# Reshaping a nanobody interface against a bacterial solute-binding protein

## The starting design and its site

The starting design was a 112-residue nanobody modelled against a bacterial solute-binding protein family 5 domain-containing protein. All structures and changes in binding described here came from computation, and none was measured experimentally.

Target sequence: MINSHFQAVEKTINDDPLVITFDLERIYTSQIRAYIKGKINFADGTSLALFQHVQIAENGLDITDYRYHYMNADGQMIFRYDNAPHHREIETFPHHKHLQTGLQCAIMPTVKDILREIDLIIMEALI

Starting nanobody: EVQLVESGGGLVQAGGSLRLSCVASGITVPLPVMAWYRQPPGNERDWVATIQVKLLLYADSVKGRFTVSRDNAKNTLYLQMNSLEPEDTATYYCWDLRYDIWGQGTLVTVSS

The predicted pose of the binder on its target:
Amino acid sequence: MINSHFQAVEKTINDDPLVITFDLERIYTSQIRAYIKGKINFADGTSLALFQHVQIAENGLDITDYRYHYMNADGQMIFRYDNAPHHREIETFPHHKHLQTGLQCAIMPTVKDILREIDLIIMEALI
Amino acid sequence: EVQLVESGGGLVQAGGSLRLSCVASGITVPLPVMAWYRQPPGNERDWVATIQVKLLLYADSVKGRFTVSRDNAKNTLYLQMNSLEPEDTATYYCWDLRYDIWGQGTLVTVSS
Repeated sequence: MINSHFQAVEKTINDDPLVITFDLERIYTSQIRAYIKGKINFADGTSLALFQHVQIAENGLDITDYRYHYMNADGQMIFRYDNAPHHREIETFPHHKHLQTGLQCAIMPTVKDILREIDLIIMEALI
Repeated sequence: EVQLVESGGGLVQAGGSLRLSCVASGITVPLPVMAWYRQPPGNERDWVATIQVKLLLYADSVKGRFTVSRDNAKNTLYLQMNSLEPEDTATYYCWDLRYDIWGQGTLVTVSS
């Protein structure tokens, strides 16, 4: 269950049309808990730092913690999605999105959602 | 409405070559990011190559053998496939990022 989930994450990244390289590491902390982390590099020199912690739960697999940090070639944040419990005031707590302009409410995205958003940002810069 | 139509597939012997075409209709400007994918029989769809304004990207398995190109005057994307191997057997699809649309696919069969 954990292995097949991480395999699906890696397949999604490998099939993205604008990913050049990626390097991900799986760390198993128990039989029921693990995380995947690493860096994904895109065609325009931007990159995504990905972290996703999962746990086997009653209803299948829970993503308990995540951080999807997208940055330009200079390392400046373009956006970040995470669920760190620091913003209890927002409607989507603990899920939120950071922009250079500030904090937004956001539901938890899938890895495919994140890649789609990045691909569209890259495409819009070409127009 | 925007449509993508692939052609040029067929049966070829190992070591042979084919050129696939993908004609885009219903557009007024060239599509900035397009890609080729392929689906081998009984397998998942895999990325093959991407073309964008300044950059061409290739899957490791096809580097040096396949070349993606386009002719904007004809709204046509090409995939030149050389040194074909039996493992290249698949249905080949073109795809467009802007509209997130797929063609119907064209079958390539490489015999040993």

Residues are numbered sequentially along each chain, without an antibody numbering scheme.

The nanobody covered two neighboring parts of the target. Its framework residues 37 and 44–47, together with Thr50 and Trp95, met the stretch from target Lys11 to Pro17, where a helix gives way to a loop. Its CDRs also lay against the target helix carrying Arg116, Leu120, Met123 and Leu126, with binder Pro32, Val33, Leu97 and Arg98 gathered around Met123.

Each mutant was built from the best design so far, called the baseline, and compared with it.

## The CDRs facing Met123 and Pro17

The first mutant combined V33L in CDR1 with L55T in CDR2, and its predicted affinity was far lower. Val33 had rested against target Met123, and Leu55 against target Ala43. The mutant could not be placed reliably on the target, so its new contacts were unknown. Leucine might have crowded the helix, or the smaller, polar threonine might have given up a useful hydrophobic contact.

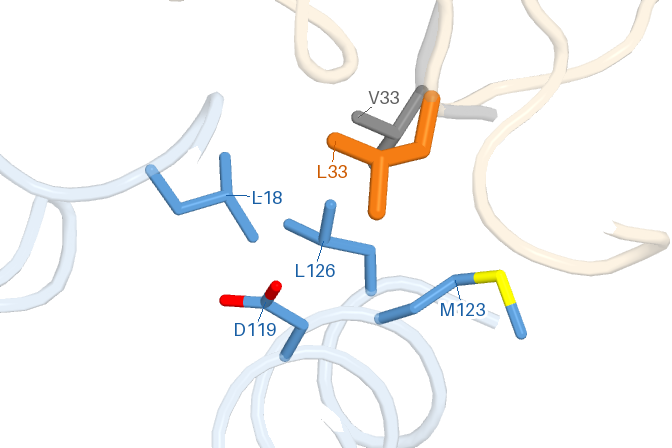
V33L is overlaid on the earlier pose near target Leu18, Asp119, Met123 and Leu126, with the old side chain gray, the new one orange and target residues blue. The close-ups each come from a single predicted structure, whose polar contacts are dashed; some don't hold up in repeat predictions, and the text doesn't count them.

L97W, in CDR3, was computed to be strongly unfavorable. Leu97 had lain against target Asp119, Leu120 and Met123 while its backbone hydrogen-bonded to target Arg116. With tryptophan, no dependable binding mode emerged. Because this mutation came alone, it suggested that a broad, rigid indole did not fit where leucine had nestled against the helix.

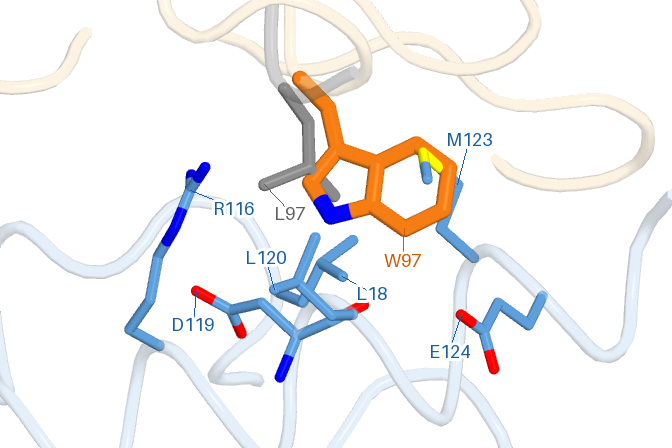
L97W is superimposed on the earlier pose, with target Arg116, Asp119, Leu120 and Met123 nearby.

T50Y in CDR2, paired with R98F in CDR3, underperformed badly in silico. Thr50 had both touched target Pro17 and hydrogen-bonded to its backbone, while Arg98 had leaned on target Met123. The modelled complex became uncertain. Tyrosine carries its hydroxyl much farther out than threonine and probably could not make the same bond, although the loss of arginine could also have been responsible.

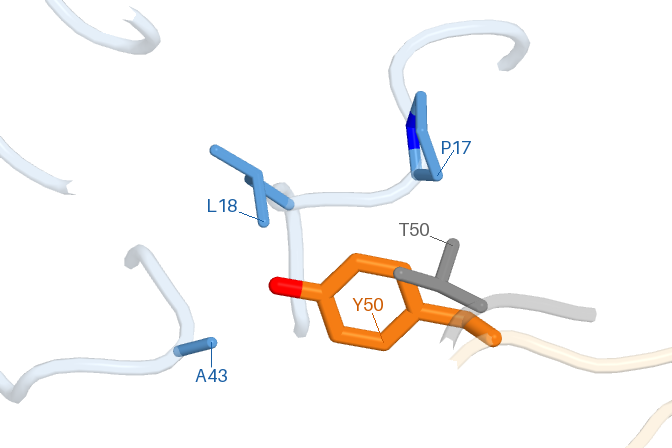
T50Y is shown beside target Pro17, Leu18 and Ala43.

## The CDR2 loop

With L56T, predicted affinity was higher, and this mutant became the baseline. Neither leucine nor threonine at this CDR2 position made a lasting contact with the target, and nearby binder Val53 even eased away from target Leu126. The contacts did not explain the gain, though an effect on the loop's shape was possible.

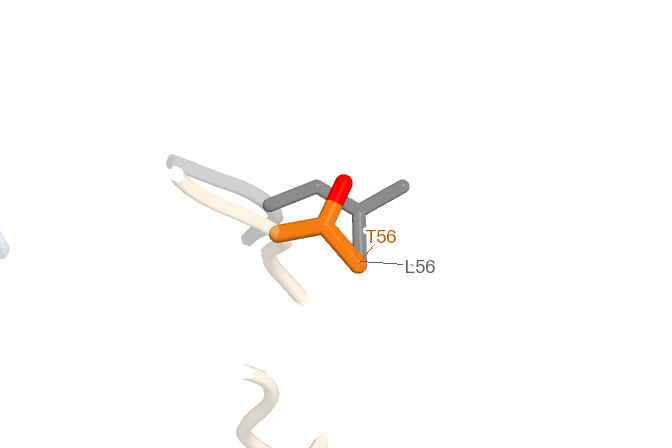
L56T is shown with no target residue close enough to be drawn.

The mutant carrying Q52F and V53G was expected to be a much stronger binder. Gln52 had packed only against target Leu126, whereas Phe52 reached target Leu18, Ala43, Ile122 and Leu126. These form a nonpolar patch between the loops and the helix, a natural partner for an aromatic ring. Gly53, like the valine before it, only grazed Leu126. Elsewhere, binder Val33 gained contact with target Leu18, and binder Arg98 formed a salt bridge with target Glu124.

The ring was the likeliest source of the gain, but glycine may have helped the loop position it, and the two were not separated. Both mutations joined L56T in the new baseline.

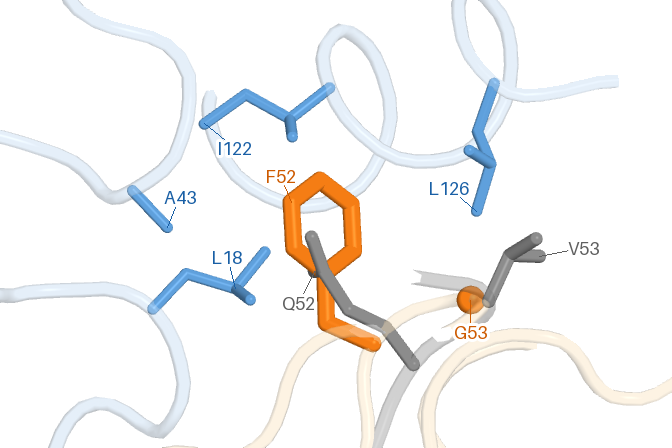
Q52F and V53G are shown with target Leu18, Ala43, Ile122 and Leu126.

## Around the hydrophobic patch

P32F in CDR1 and D100L in CDR3 together lowered predicted affinity sharply. Pro32 had sat against target Met123 and Ile127, and Asp100 against target Arg116. The mutant had no well-defined position on the target. Although both replacements were hydrophobic, one removed proline's constraint on the backbone and the other removed a negative charge beside an arginine. Either could have been costly.

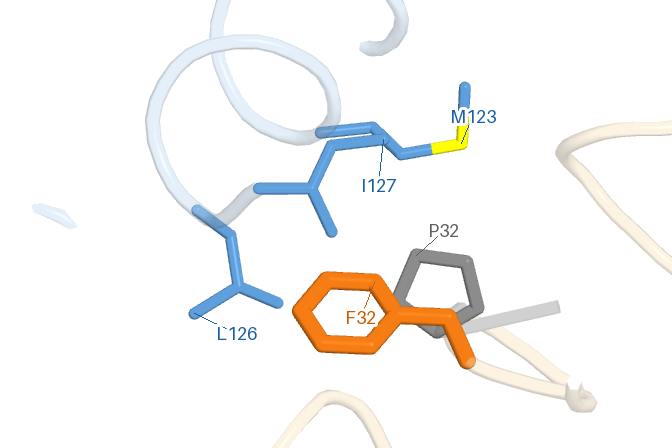
P32F is laid onto the earlier pose next to target Met123, Leu126 and Ile127.

Combining P32R with L57K in CDR2 was also computed to be highly unfavorable. Binder Pro32 again gave up its place against the target, while Leu57 had only brushed target Pro17, Leu18, Ile20 and Ala43 in this baseline. No trustworthy complex was obtained. Both mutations brought long, charged side chains toward nonpolar groups, which offer little compensation for the water a charge must shed.

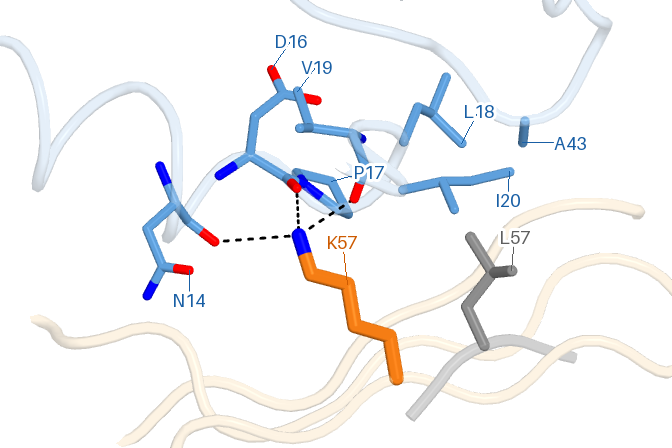
L57K is shown near target residues including Pro17, Leu18, Ile20 and Ala43.

The next mutant, F52Q with L97F, fell far below the baseline in silico. It removed the binder's ring from the patch around target Leu18 and Ile122, and introduced another where Leu97 had met the helix. Its placement was unresolved. Gln52 had been compatible with a defined complex in the starting design, so suspicion also fell on Phe97, in keeping with the tryptophan result.

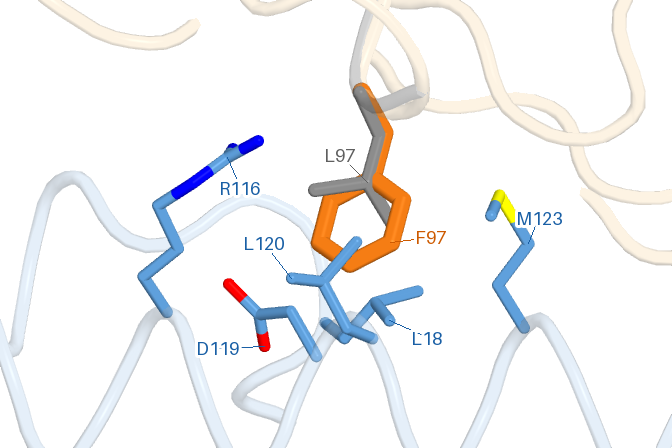
L97F is overlaid on the earlier pose among target Leu18, Arg116, Asp119, Leu120 and Met123.

A35L in CDR1 plus D100K gave a design expected to be a far weaker binder. Ala35 had made only glancing contact with target Pro17, and Asp100 had adjoined target Arg116. The prediction did not settle on a convincing arrangement. A light contact need not mean there is room for a larger residue, so leucine may have been crowded. Lysine may also have been repelled by the arginine.

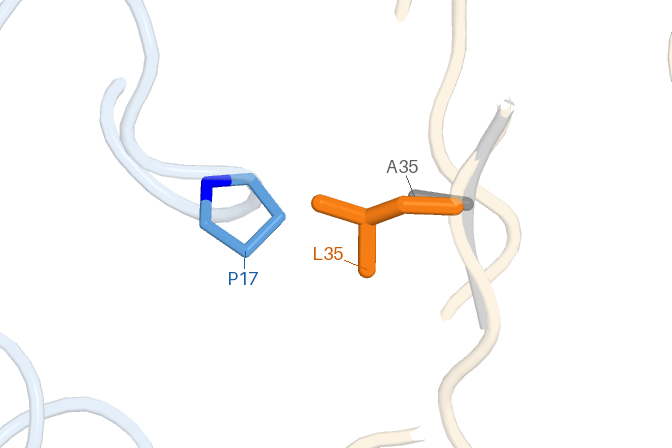
A35L is superimposed on the earlier pose beside target Pro17.

## The helix face from Arg116 to Met123

Predicted affinity dropped steeply with V33P alone. Val33 had bridged target Leu18 and Met123, but proline kept only Met123. Binder Pro32 lost its own contact with Met123, and binder Leu97 exchanged target Leu120 for Leu18. A new hydrogen bond from the backbone of binder Arg98 to target Arg116 evidently did not compensate. Consecutive prolines may have reshaped CDR1 and disturbed the packing around it.

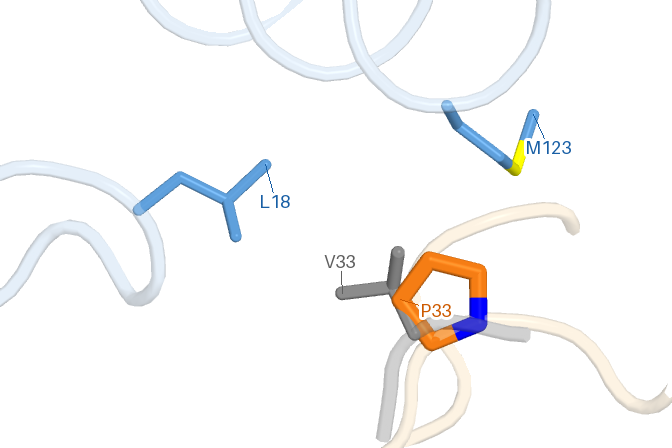
V33P is shown with target Leu18 and Met123.

T50S with L97G underperformed by a wide margin in silico. Ser50 preserved both the hydrogen bond and the packing at target Pro17. Gly97, however, lost leucine's contacts with target Asp119 and Leu120 and the backbone bond to Arg116, and scarcely reached Met123. Binder Arg98 also came off Met123, while binder Glu44 gained a salt bridge with target Lys11. These changes pointed to the missing leucine as the main cost, although neither mutation was tested alone.

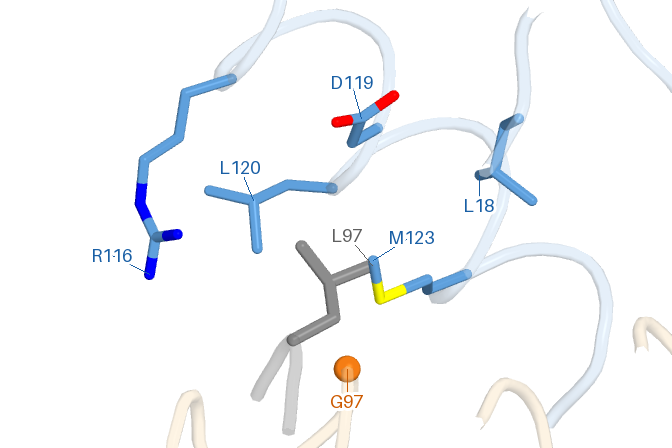
L97G is shown facing target Leu18, Arg116, Asp119, Leu120 and Met123.

V33I and G53P were jointly computed to be very unfavorable. Val33 had fitted against target Leu18 and Met123, while Gly53 had lain at the edge of target Leu126. The mutant's contacts could not be read with confidence. Isoleucine adds just one carbon, which might matter in a snug site, and proline rules out many backbone shapes available to glycine.

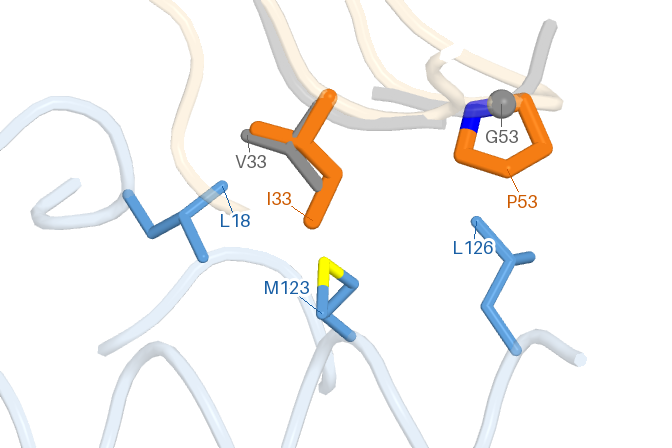
V33I and G53P are laid onto the earlier pose near target Leu18, Met123 and Leu126.

On its own, D100R was expected to make a much weaker binder. It replaced the aspartate lying against target Arg116 with another arginine, and no reliable complex remained. Charge repulsion was a plausible cause, as with lysine. Since the mutant containing neutral Leu100 had also fared poorly in silico, aspartate's small size or negative charge may have been useful in itself.

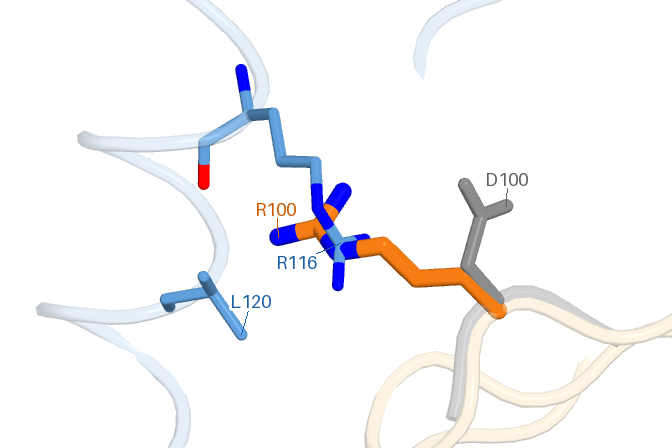
D100R is overlaid on the earlier pose beside target Arg116 and Leu120.

## The CDR2 turn and neighboring CDR1 and CDR3 positions

G53A with K54D left predicted affinity essentially unchanged, and the baseline was retained. Ala53 packed against target Leu126, which glycine had merely skimmed, while position 54 had no persistent target contact with either charge. Binder Leu57 settled onto target Leu18 and Ile20. However, the bond from binder Leu97 to target Arg116 and the salt bridge from binder Arg98 to target Glu124 both disappeared. The gains and losses may have cancelled.

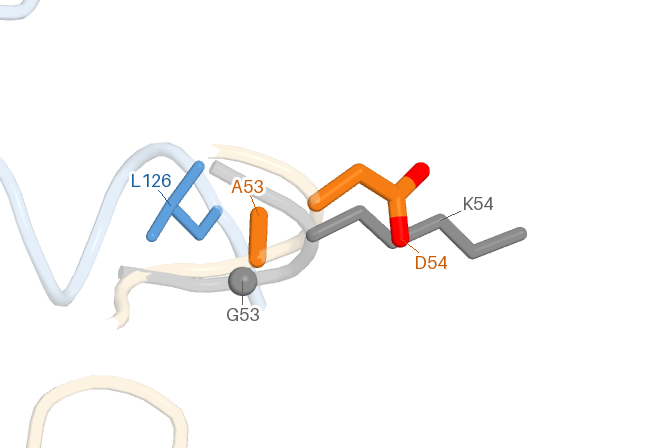
G53A and K54D are shown with target Leu126.

For T50D combined with R98H, predicted affinity was far lower. Thr50 had hydrogen-bonded to the backbone of target Pro17, and Arg98 had contacted target Met123 while pairing with Glu124. The mutant's orientation was uncertain. Aspartate normally cannot donate a hydrogen bond to a backbone carbonyl as threonine and serine can. Histidine, shorter and mostly neutral, was also unlikely to reproduce both of arginine's roles.

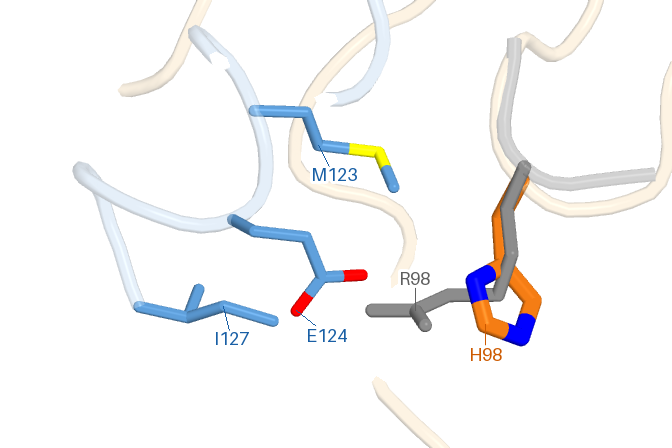
R98H is superimposed on the earlier pose near target Met123, Glu124 and Ile127.

The A35Y and G53D mutant heavily underperformed in silico. Both original residues were tiny and only just reached the target, Ala35 at Pro17 and Gly53 at Leu126. No credible binding mode was found. Tyrosine may have overfilled the space, as suspected for leucine at the same position, or aspartate may have been unsuited to its hydrophobic neighbor.

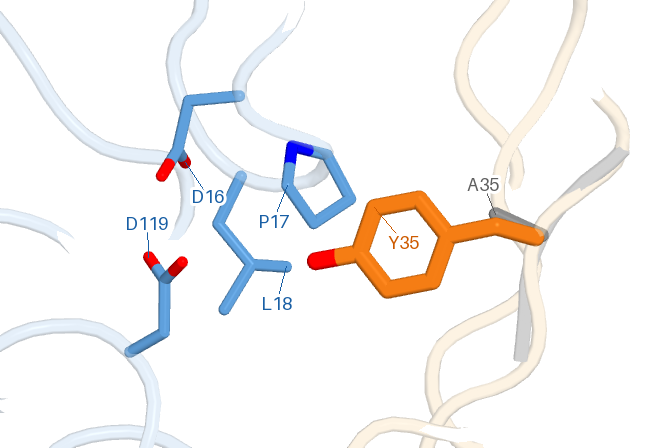
A35Y is laid onto the earlier pose beside target Asp16, Pro17, Leu18 and Asp119.

V33L together with D100W was expected to be a far weaker binder. Leu33 kept valine's contacts with target Leu18 and Met123 and added Pro17, while Trp100 packed against target Arg116 as aspartate had. Yet binder Phe52 lost target Ala43, binder Leu97 lost its bond to Arg116, and binder Arg98 lost its salt bridge to target Glu124. The larger side chains apparently found contacts of their own while displacing others, though their separate effects were unknown.

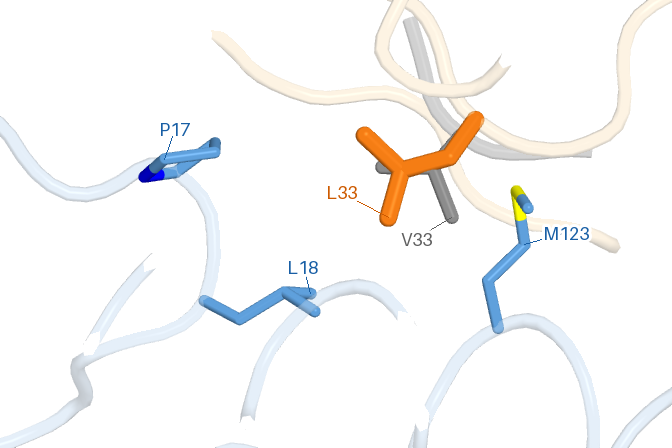
V33L is shown with target Pro17, Leu18 and Met123.

## What the target wants from a binder

The best design carried Q52F, V53G and L56T. It had a confidently modelled interface and far higher predicted affinity than the starting nanobody.

Final nanobody: EVQLVESGGGLVQAGGSLRLSCVASGITVPLPVMAWYRQPPGNERDWVATIFGKLTLYADSVKGRFTVSRDNAKNTLYLQMNSLEPEDTATYYCWDLRYDIWGQGTLVTVSS

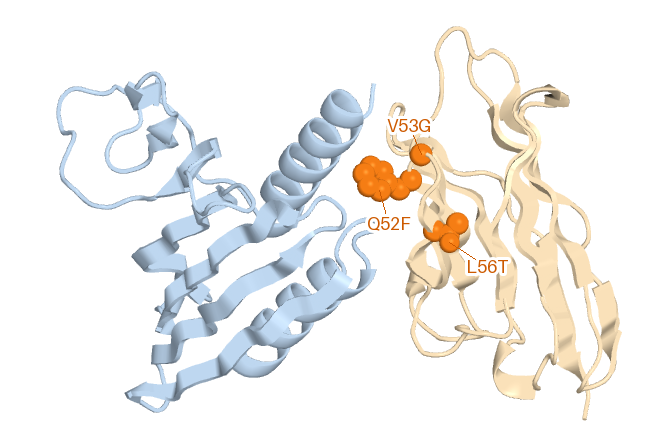
The final complex is shown with the target pale blue, the binder pale orange and the side chains that differ from the start as orange spheres.

The predictions favored phenylalanine at binder position 52, covering target Leu18, Ala43, Ile122 and Leu126. Beside it, they favored glycine or perhaps alanine at 53, and threonine at 56 for reasons the contacts did not reveal. Along the target helix, they favored the binder's compact Pro32 and Val33 and its medium-sized, aliphatic Leu97. Arg98 suited target Met123 and Glu124, and Asp100 suited target Arg116.

At target Pro17, the models supported a small hydroxyl side chain at binder position 50 and alanine at 35, although these positions were changed only in pairs. The remaining contacts were never varied: binder Tyr37 and Trp47 bonded to target Asp15, binder residues 44–46 engaged target Lys11, and binder Trp95 rested on Pro17.

The computed results argued most directly against tryptophan at binder position 97, proline at 33 and arginine at 100. Paired mutations also cautioned against removing the side chain at 97, enlarging 32, 33 or 35, and placing charges against nonpolar surfaces. Overall, the predictions favored filling the hydrophobic patch between the target's loops and helix while preserving the close fit around Met123.